Researcher: The target is an HxlR family DNA-binding transcriptional regulator from Actinomycetes: MPDYEHTCLIRGDGGQTLRAILDRICNKWTLLVVATLDQGTVRFTDLHQQIPGISQRMLTLTLRHLEHDGLVSRTVHAEVPPRVEYALTPTGKSLIPPALALAGWAIEHLPHIEASRAAHETRDRREPGRPRPTTSPAG

The starting design is a 69-residue minibinder: MSEEELKKEIRRLARRGRELKKKIKGGISSGIAYLFRFAASFAKRGNFEKSIKMLKFGIELMEKKIAAQ

Modelled complex:
């Protein structure tokens, strides 16, 4: 098992796949959908109502990506009209602890982050982009 | 606070959050939604103090939003 450097995953195909997964996971809609489903199985229409600002198209795309990656399962119940429900798979549920670690970090450091942002906004107002001397145009 | 007192506070804060949400024109932001979703996930796993912290912060943001509209 030593020396994985020459596998397809090491040469970049795996690196691009890993980057694509991380990009999806860090997407604001992805984590919000996953966190919502942490509470249990949810119907599509309820999920759409519970996630503010998401379009139906964006929710559909987000769920497709999560299903394709094996993080969400989709169940169709034969009713009239059909009822579609989504749930986290075991792999999808394993994403919650790392997401909570990030959320915990964010809330713990929020006062510092807000203070830093306020200080930089004050500097930006005092020192906007400095004009450079220019040669006088005929004006 | 005892565990039962912490759970009571979480229920109170969650109820307060639901009431405030009704008063926000255009609905809550995704940032506020994150706070409430992660608060629920923390509570489910017994981290009641982080859940309360997130709920209180979400409520503070909603109160500021309502005051500004």
């Amino acid at each position: 098992m030593p020396d994985y450097e020459h596998t397809c995953l090491i040469r970049g195909d795996g690196g691009q796949t890993l980057r694509a997964i991380l990009d999806r996971i860090c997407n604001k809609w992805t984590l919000l959908v996953v966190a919502t489903l942490d509470q249990g199985t949810v119907r599509f229409t309820d999920l759409h109502q519970q996630i503010p600002g998401i379009s139906q198209r964006m929710l559909t795309l987000t769920l497709r990506h999560l299903e394709h990656d094996g993080l969400v399962s989709r169940t169709v119940h034969a009713e009239v009209p059909p009822r579609v429900e989504y749930a986290l798979t075991p792999t999808g549920k394993s994403l919650i602890p790392p997401a909570l670690a990030l959320a915990g970090w964010a809330i713990e450091h929020l006062p510092h982050i807000e203070a830093s942002r306020a200080a930089h906004e004050t500097r930006d107002r005092r020192e906007p982009g400095r004009p450079r001397p220019t040669t006088s145009p005929a004006g | 606070m005892s565990e039962e007192e912490l759970k009571k506070e979480i229920r109170r804060l969650a109820r307060r959050g639901r009431e405030l949400k009704k008063k926000i024109k255009g609905g809550i932001s995704s940032g506020i939604a994150y706070l409430f979703r992660f608060a629920a996930s923390f509570a489910k796993r017994g981290n009641f103090e982080k859940s309360i912290k997130m709920l209180k912060f979400g409520i503070e943001l909603m109160e500021k939003k309502i005051a500004a509209q």

Where do they meet?

Modeller: On a largely helical target surface, where Leu31, Leu32, Ala35, Ile96, Ala99, Leu100, Ala103 and Ile107 form a nonpolar patch near the acidic Asp38. The binder's second and third helices cover it. All structures and binding effects here are computed, not measured. Edited residues are always the binder's, and the partners they touch are the target's.

Researcher: Tyr34 hydrogen-bonds to target Lys28's backbone and touches Leu31 and Leu32, while Met54 rests on Ala103 and Ile107. Would binding be better or worse after Tyr34Phe + Met54Tyr?

Modeller: Worse, by prediction. Phe34 lacks the bonding hydroxyl and keeps only Leu32. Tyr54 bonds to Gly104's backbone but leaves Ala103, perhaps fitting less well than flexible methionine.

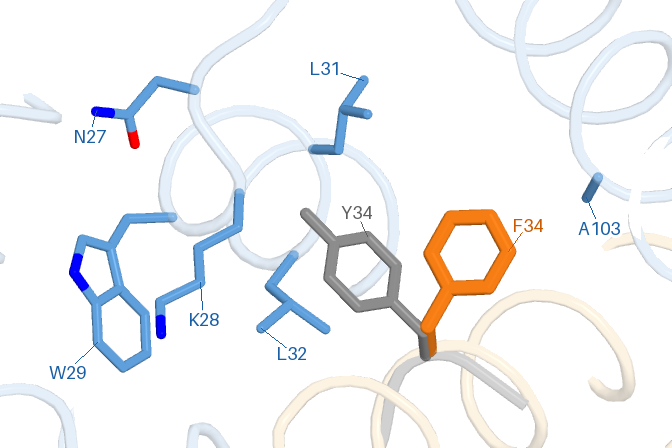
Tyr34Phe near target Lys28, Leu31 and Leu32, with the old side chain gray, the new one orange and target residues blue. These views use one predicted model apiece and draw its polar contacts as dashes; the text counts only contacts that most of the models share.

Researcher: Neither Lys50 nor Lys65 has a steady partner. How does Lys50Asn + Lys65Ala alter recognition?

Modeller: Predicted recognition improves, making this the parent sequence, the one later edits build on. Asn50 grazes Gly104, Ala65 stays clear, and Tyr34 adds a bond to Leu32's backbone. These small shifts hardly explain the gain.

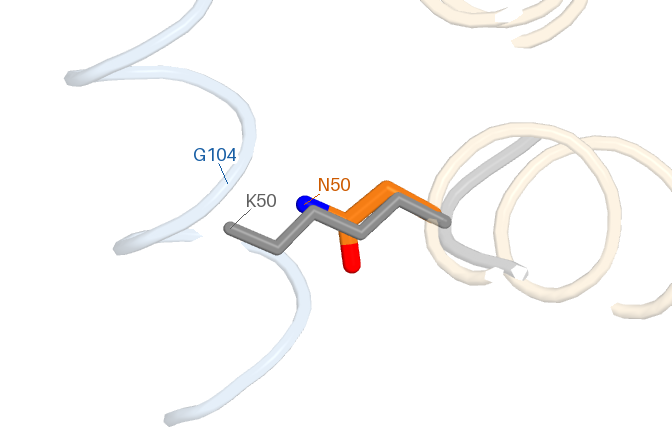
Lys50Asn beside target Gly104.

Researcher: Consider Tyr34Phe + Phe57Met. Tyr34 bonds to the Lys28 and Leu32 backbones, and Phe57 lies on Ile107 and Leu110. Does this raise, lower or preserve binding?

Modeller: It roughly preserves predicted binding, so the parent stays. Phe34 loses those bonds and Met57 only brushes Leu110, but new packing elsewhere, including Phe42 on Ala103, may compensate.

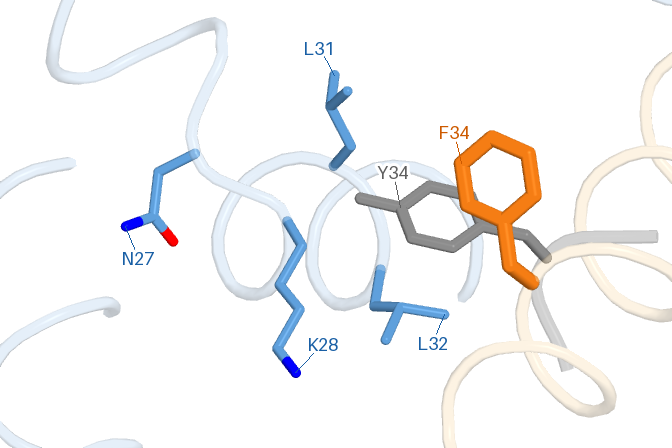
Tyr34Phe near target Lys28, Leu31 and Leu32.

Researcher: Ser41 bonds to target Asp38 and touches Leu100, and Tyr34 retains its backbone bonds. If the parent acquires Tyr34Phe + Ser41Leu, which way would binding move?

Modeller: Upward, most likely, and both edits carry forward. Phe34 settles against Leu31 and Ala103, while Leu41 reaches Ala35, Asp38, Ile96 and Leu100. Filling this greasy space plausibly outweighs the lost hydrogen bonds, though neither edit appears alone.

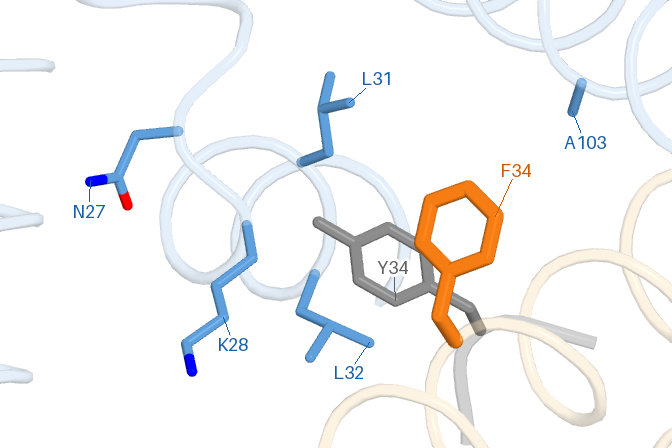
Tyr34Phe among target Leu31, Leu32 and Ala103.

Researcher: Phe38 sits among Ala35, Ala99, Leu100 and Ala103, and Arg45 leans on Ile96 and Leu100. Does Phe38Trp + Arg45Met raise, lower or preserve binding?

Modeller: It lowers predicted binding sharply. Trp38 trades Ala103 for Leu31, Met45 loses Ile96, and neighbouring binder residues lose packing. The larger ring may wedge the surfaces apart.

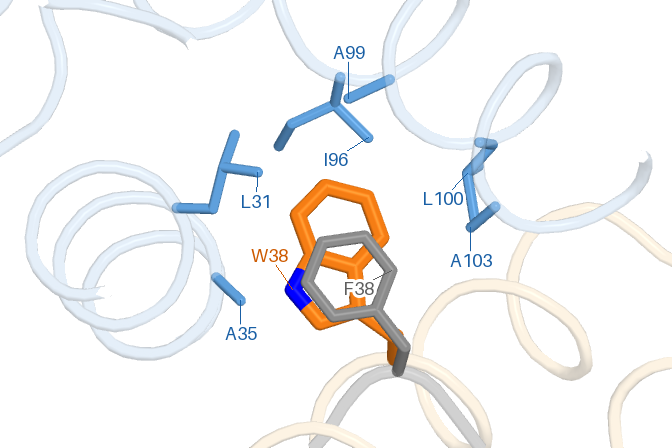
Phe38Trp among target Leu31, Ala35, Ala99, Leu100 and Ala103.

Researcher: Lys53 skims Ile107 and Glu108, while Met54 covers Ala103 and Ile107. Better or worse after Lys53Ile + Met54Ser?

Modeller: Far worse, apparently. The predicted placement is too uncertain to read contacts from. Small, polar serine might leave the nonpolar surface under Met54 uncovered.

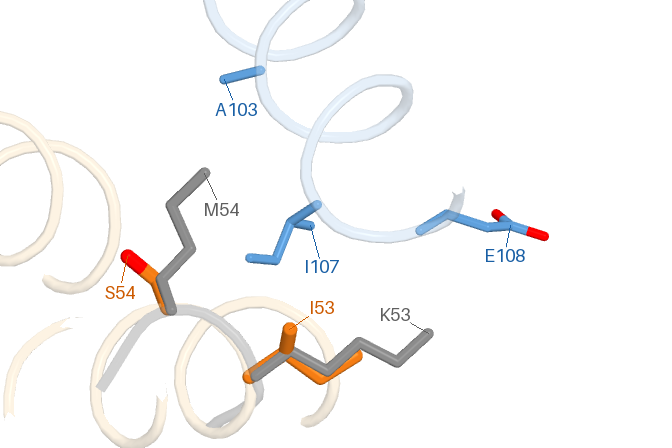
Lys53Ile + Met54Ser laid onto the parent's pose, near target Ala103, Ile107 and Glu108.

Researcher: Ala33 touches Pro52, and Lys44 forms a salt bridge with target Asp38. What does Ala33Ser + Lys44Phe do to recognition?

Modeller: It worsens in the prediction. Ser33 only grazes Leu32 and Pro52, and Phe44 finds no lasting partner. Losing the charge pair is a plausible cost.

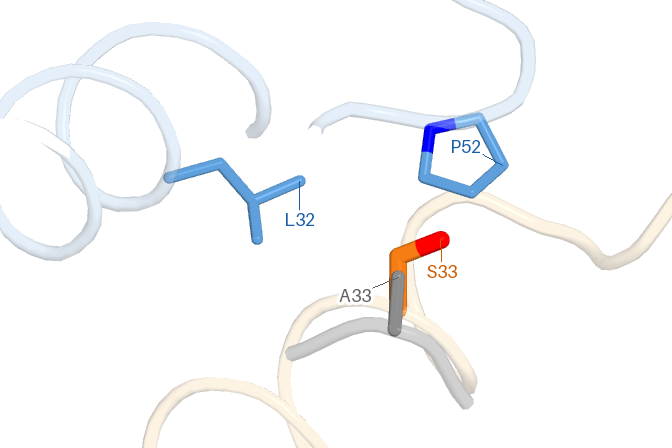
Ala33Ser near target Leu32 and Pro52.

Researcher: Ser30 touches Trp29, and Phe42 spans Leu100, Ala103 and Gly104. Consider Ser30Asp + Phe42Gln: is binding raised, lowered or preserved?

Modeller: Lowered, as modelled. Asp30 gains a salt bridge with target Lys28, and Gln42 bonds to Leu100's backbone but leaves Ala103 and Gly104. The polar gains apparently cannot replace a ring lying flat over small residues.

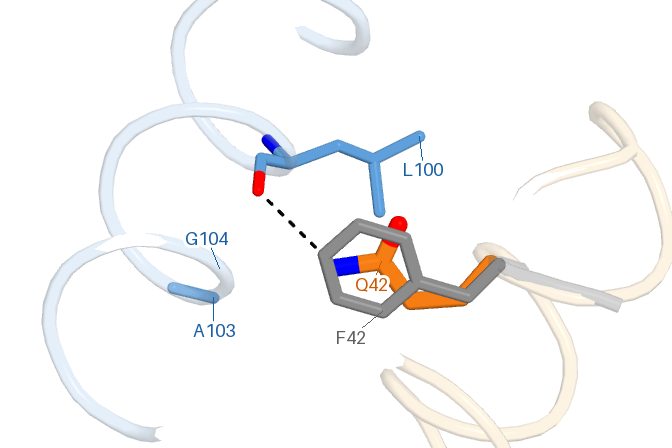
Phe42Gln near target Leu100, Ala103 and Gly104.

Researcher: With Phe42 on that same patch and Lys44 paired with target Asp38, where would Phe42Trp + Lys44Arg move binding?

Modeller: Steeply downward, most likely. Arg44 keeps the salt bridge and bonds to Asp38's backbone, but Trp42 holds only Leu100. Its bulk may not fit there, though arginine could share the blame.

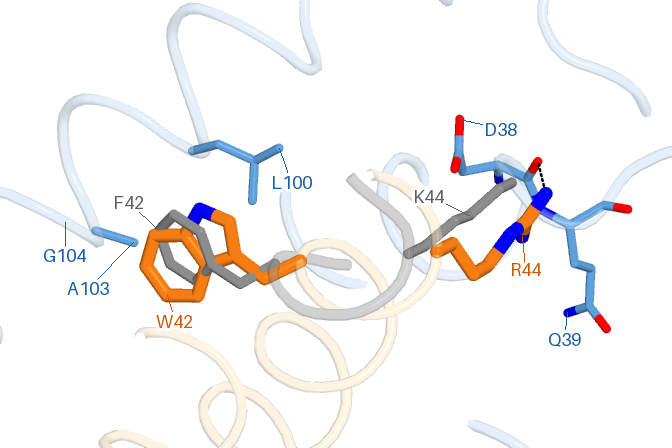
Phe42Trp + Lys44Arg near target Asp38, Leu100, Ala103 and Gly104.

Researcher: Arg45 rests on Ile96 and Leu100, and Lys53 just reaches Ile107 and Glu108. Say whether Arg45Tyr + Lys53Arg raises, lowers or preserves binding.

Modeller: It raises predicted binding and becomes the parent. Tyr45 keeps both contacts and hydrogen-bonds to target Asp38, Arg53 lies against Ile107, and binder Asn50 now bonds to Glu108. Tyrosine seems suited to a boundary where nonpolar surface meets an acid, but the credit cannot be divided.

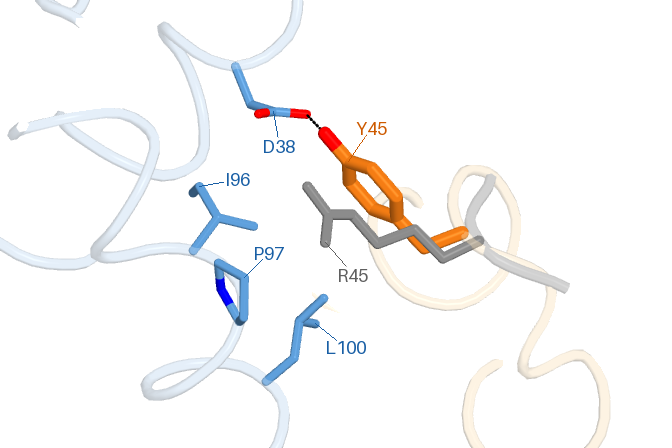
Arg45Tyr beside target Asp38, Ile96 and Leu100.

Researcher: Arg37 lies along Leu32 and Ala35 and bonds to Thr36. Lys44 holds target Asp38 by side chain and backbone. Would Arg37His + Lys44Asn bind better or worse?

Modeller: Worse, by prediction. His37 bonds to target Gln50's backbone but gives up Ala35 and the Thr36 bond, while Asn44 loses Asp38. Reach and charge probably matter here.

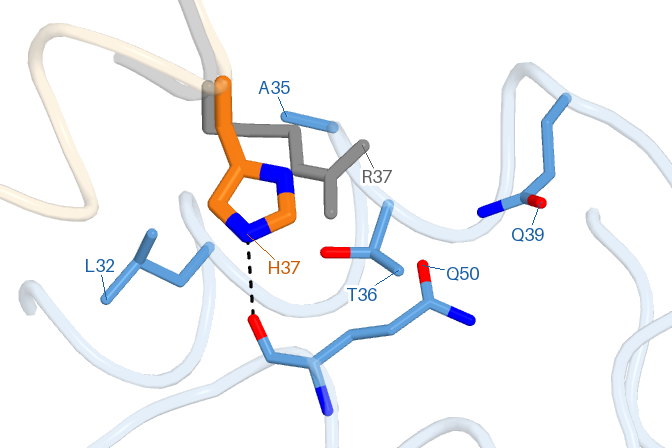
Arg37His near target Leu32, Ala35, Thr36 and Gln50.

Researcher: Phe42 covers Leu100, Ala103 and Gly104, and Asn50 touches Ile107 and bonds to Glu108. How does Phe42Thr + Asn50Tyr alter recognition?

Modeller: Predicted recognition worsens greatly. Thr42 scarcely reaches Leu100, and Tyr50 rests on Gly104 and Ile107 without the Glu108 bond. Every variant replacing Phe42 has fared worse, suggesting its shape matters.

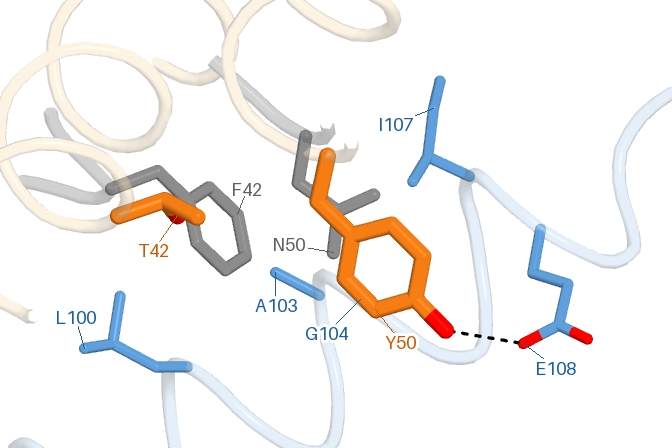
Phe42Thr + Asn50Tyr near target Leu100, Ala103, Gly104, Ile107 and Glu108.

Researcher: Consider Lys44Arg + Arg53Met, with Lys44 gripping target Asp38 and Arg53 against Ile107. Is binding raised, lowered or preserved?

Modeller: Lowered, in the prediction. Arg44 retains the salt bridge but not the backbone bond. Met53 keeps Ile107, while Asn50 loses its packing against Glu108. Removing a positive charge near that glutamate may contribute.

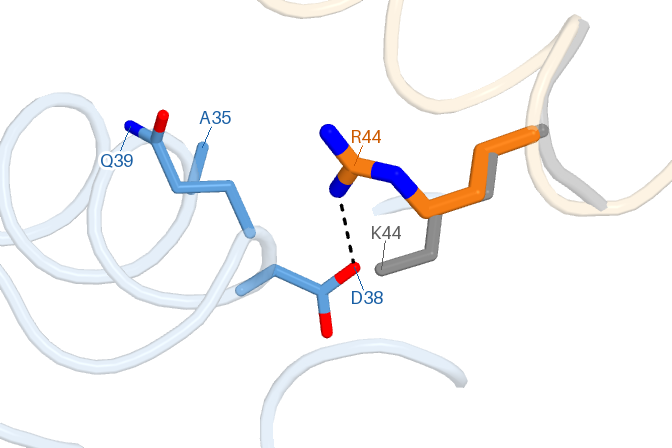
Lys44Arg near target Ala35, Asp38 and Gln39.

Researcher: Arg37 bonds to Thr36, and Phe38 fills the space between Ala35, Ala99, Leu100 and Ala103. Which direction would Arg37Gly + Phe38Leu take binding?

Modeller: Far downward, most likely. Gly37 has no steady partner and Leu38 only skims Leu100 and Ala103. This probably hollows out the interface, and glycine may also loosen the helix.

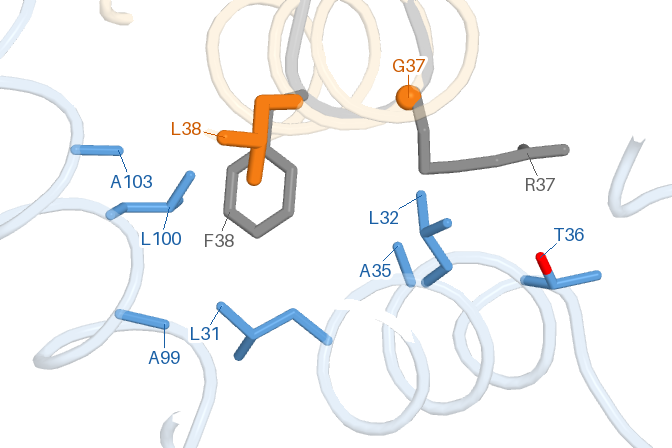
Arg37Gly + Phe38Leu near target Leu32, Ala35, Thr36, Leu100 and Ala103.

Researcher: Ala33 meets Pro52, and Phe34 meets Leu31 and Ala103. Does Ala33Leu + Phe34Pro raise, lower or preserve binding?

Modeller: It lowers predicted binding severely. Leu33 adds Leu32 and Ile51, but Pro34 merely brushes Leu32, and Phe38 and Leu41 lose packing. Proline lacks the backbone hydrogen a helix uses for bonding, so it may distort this one.

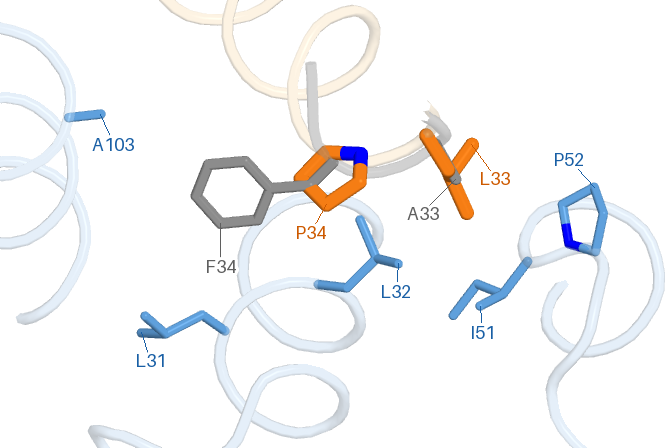
Ala33Leu + Phe34Pro near target Leu31, Leu32, Ile51, Pro52 and Ala103.

Researcher: Ala33 sits on Pro52, and Phe57 on Ile107 and Leu110. Better or worse after Ala33Gly + Phe57Leu?

Modeller: Neither; predicted binding is similar, and the parent stays. Both replacements touch the same partners only lightly, suggesting that these edge contacts contribute little.

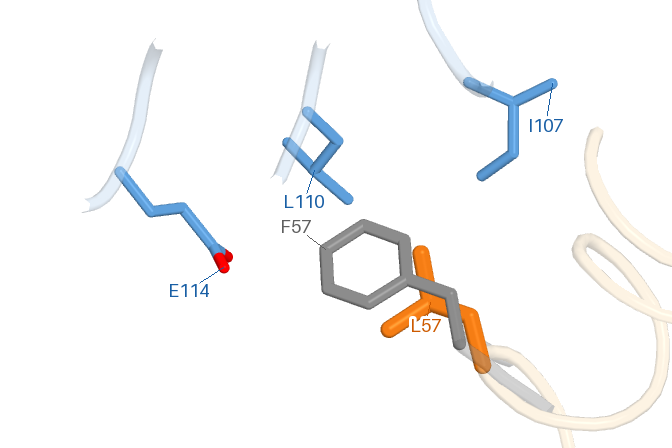
Phe57Leu near target Ile107, Leu110 and Glu114.

Researcher: Asn50 bonds to Glu108, and Phe57 still covers Ile107 and Leu110. How does Asn50Thr + Phe57His affect recognition?

Modeller: Predicted recognition is essentially unchanged, so again the parent stays. His57 keeps both partners, while Thr50 grazes Gly104 and Ile107. The Glu108 bond appears dispensable.

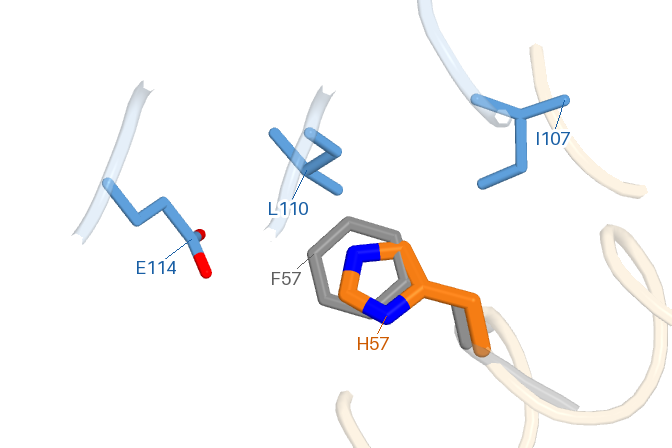
Phe57His near target Ile107, Leu110 and Glu114.

Researcher: Consider Phe38Asn + Asn50Asp, where Phe38 lies among the alanines and Leu100, and Asn50 bonds to Glu108. Does it raise, lower or preserve binding?

Modeller: It lowers predicted binding substantially. Asn38 hardly reaches Leu100 and Ala103, Asp50 loses Glu108, and Lys44 and Tyr45 lose contacts. A small polar residue probably suits the hydrophobic centre poorly, and Glu108 may repel aspartate.

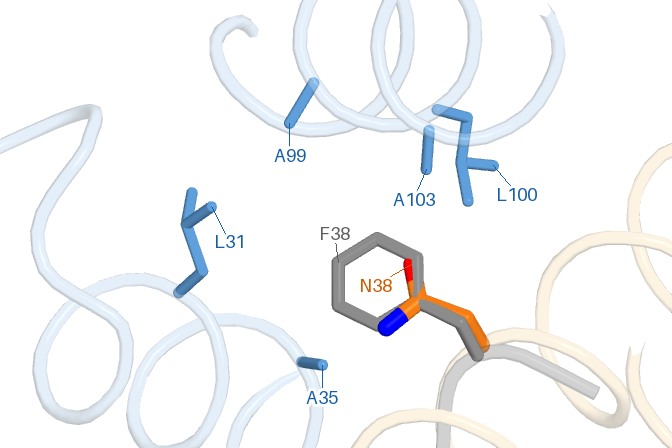
Phe38Asn among target Ala35, Ala99, Leu100 and Ala103.

Researcher: Arg37 touches Leu32, Ala35 and Thr36, and Leu41 touches Ala35, Ile96 and Leu100. Where would Arg37Lys + Leu41Ala send binding?

Modeller: Downward, most likely. Lys37 keeps the Thr36 bond and adds one to target Gln50's backbone, but both positions leave Ala35, and Ala41 only grazes Leu100. Lost nonpolar packing is the likely cost.

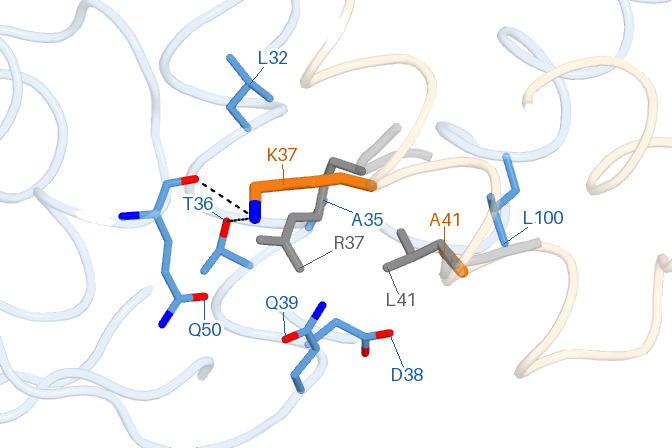
Arg37Lys + Leu41Ala near target Leu32, Ala35, Thr36, Gln50 and Leu100.

Researcher: Which design is best overall?

Modeller: The one carrying Tyr34Phe + Ser41Leu + Arg45Tyr + Lys50Asn + Lys53Arg + Lys65Ala, predicted with a confident interface to bind far better than the start: MSEEELKKEIRRLARRGRELKKKIKGGISSGIAFLFRFAALFAKYGNFENSIRMLKFGIELMEKAIAAQ

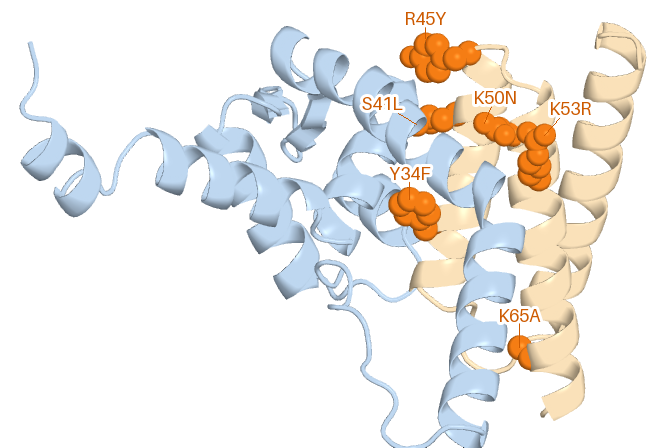
The final complex, with the target pale blue, the binder pale orange and side chains differing from the start as orange spheres.

Researcher: What does this target want from a binder?

Modeller: Since edits come in pairs, each preference is an inference. The predictions favor a closely fitted hydrophobic core of binder Phe38, Leu41 and Phe42 over target Ala35, Ile96, Leu100 and Ala103, flanked by a ring at 34 and methionine at 54. Around it they favor long or polar side chains: Arg37 for target Thr36, Lys44 and Tyr45 for Asp38, and Arg53 along Ile107. Binder position 57 tolerates variety, 33 accepts glycine and 50 threonine. The predictions argue against tryptophan or smaller residues at 38 and 42, shrinking 41 or 54, replacing Arg37 or Lys44, proline at 34, and trading core packing for extra polar contacts.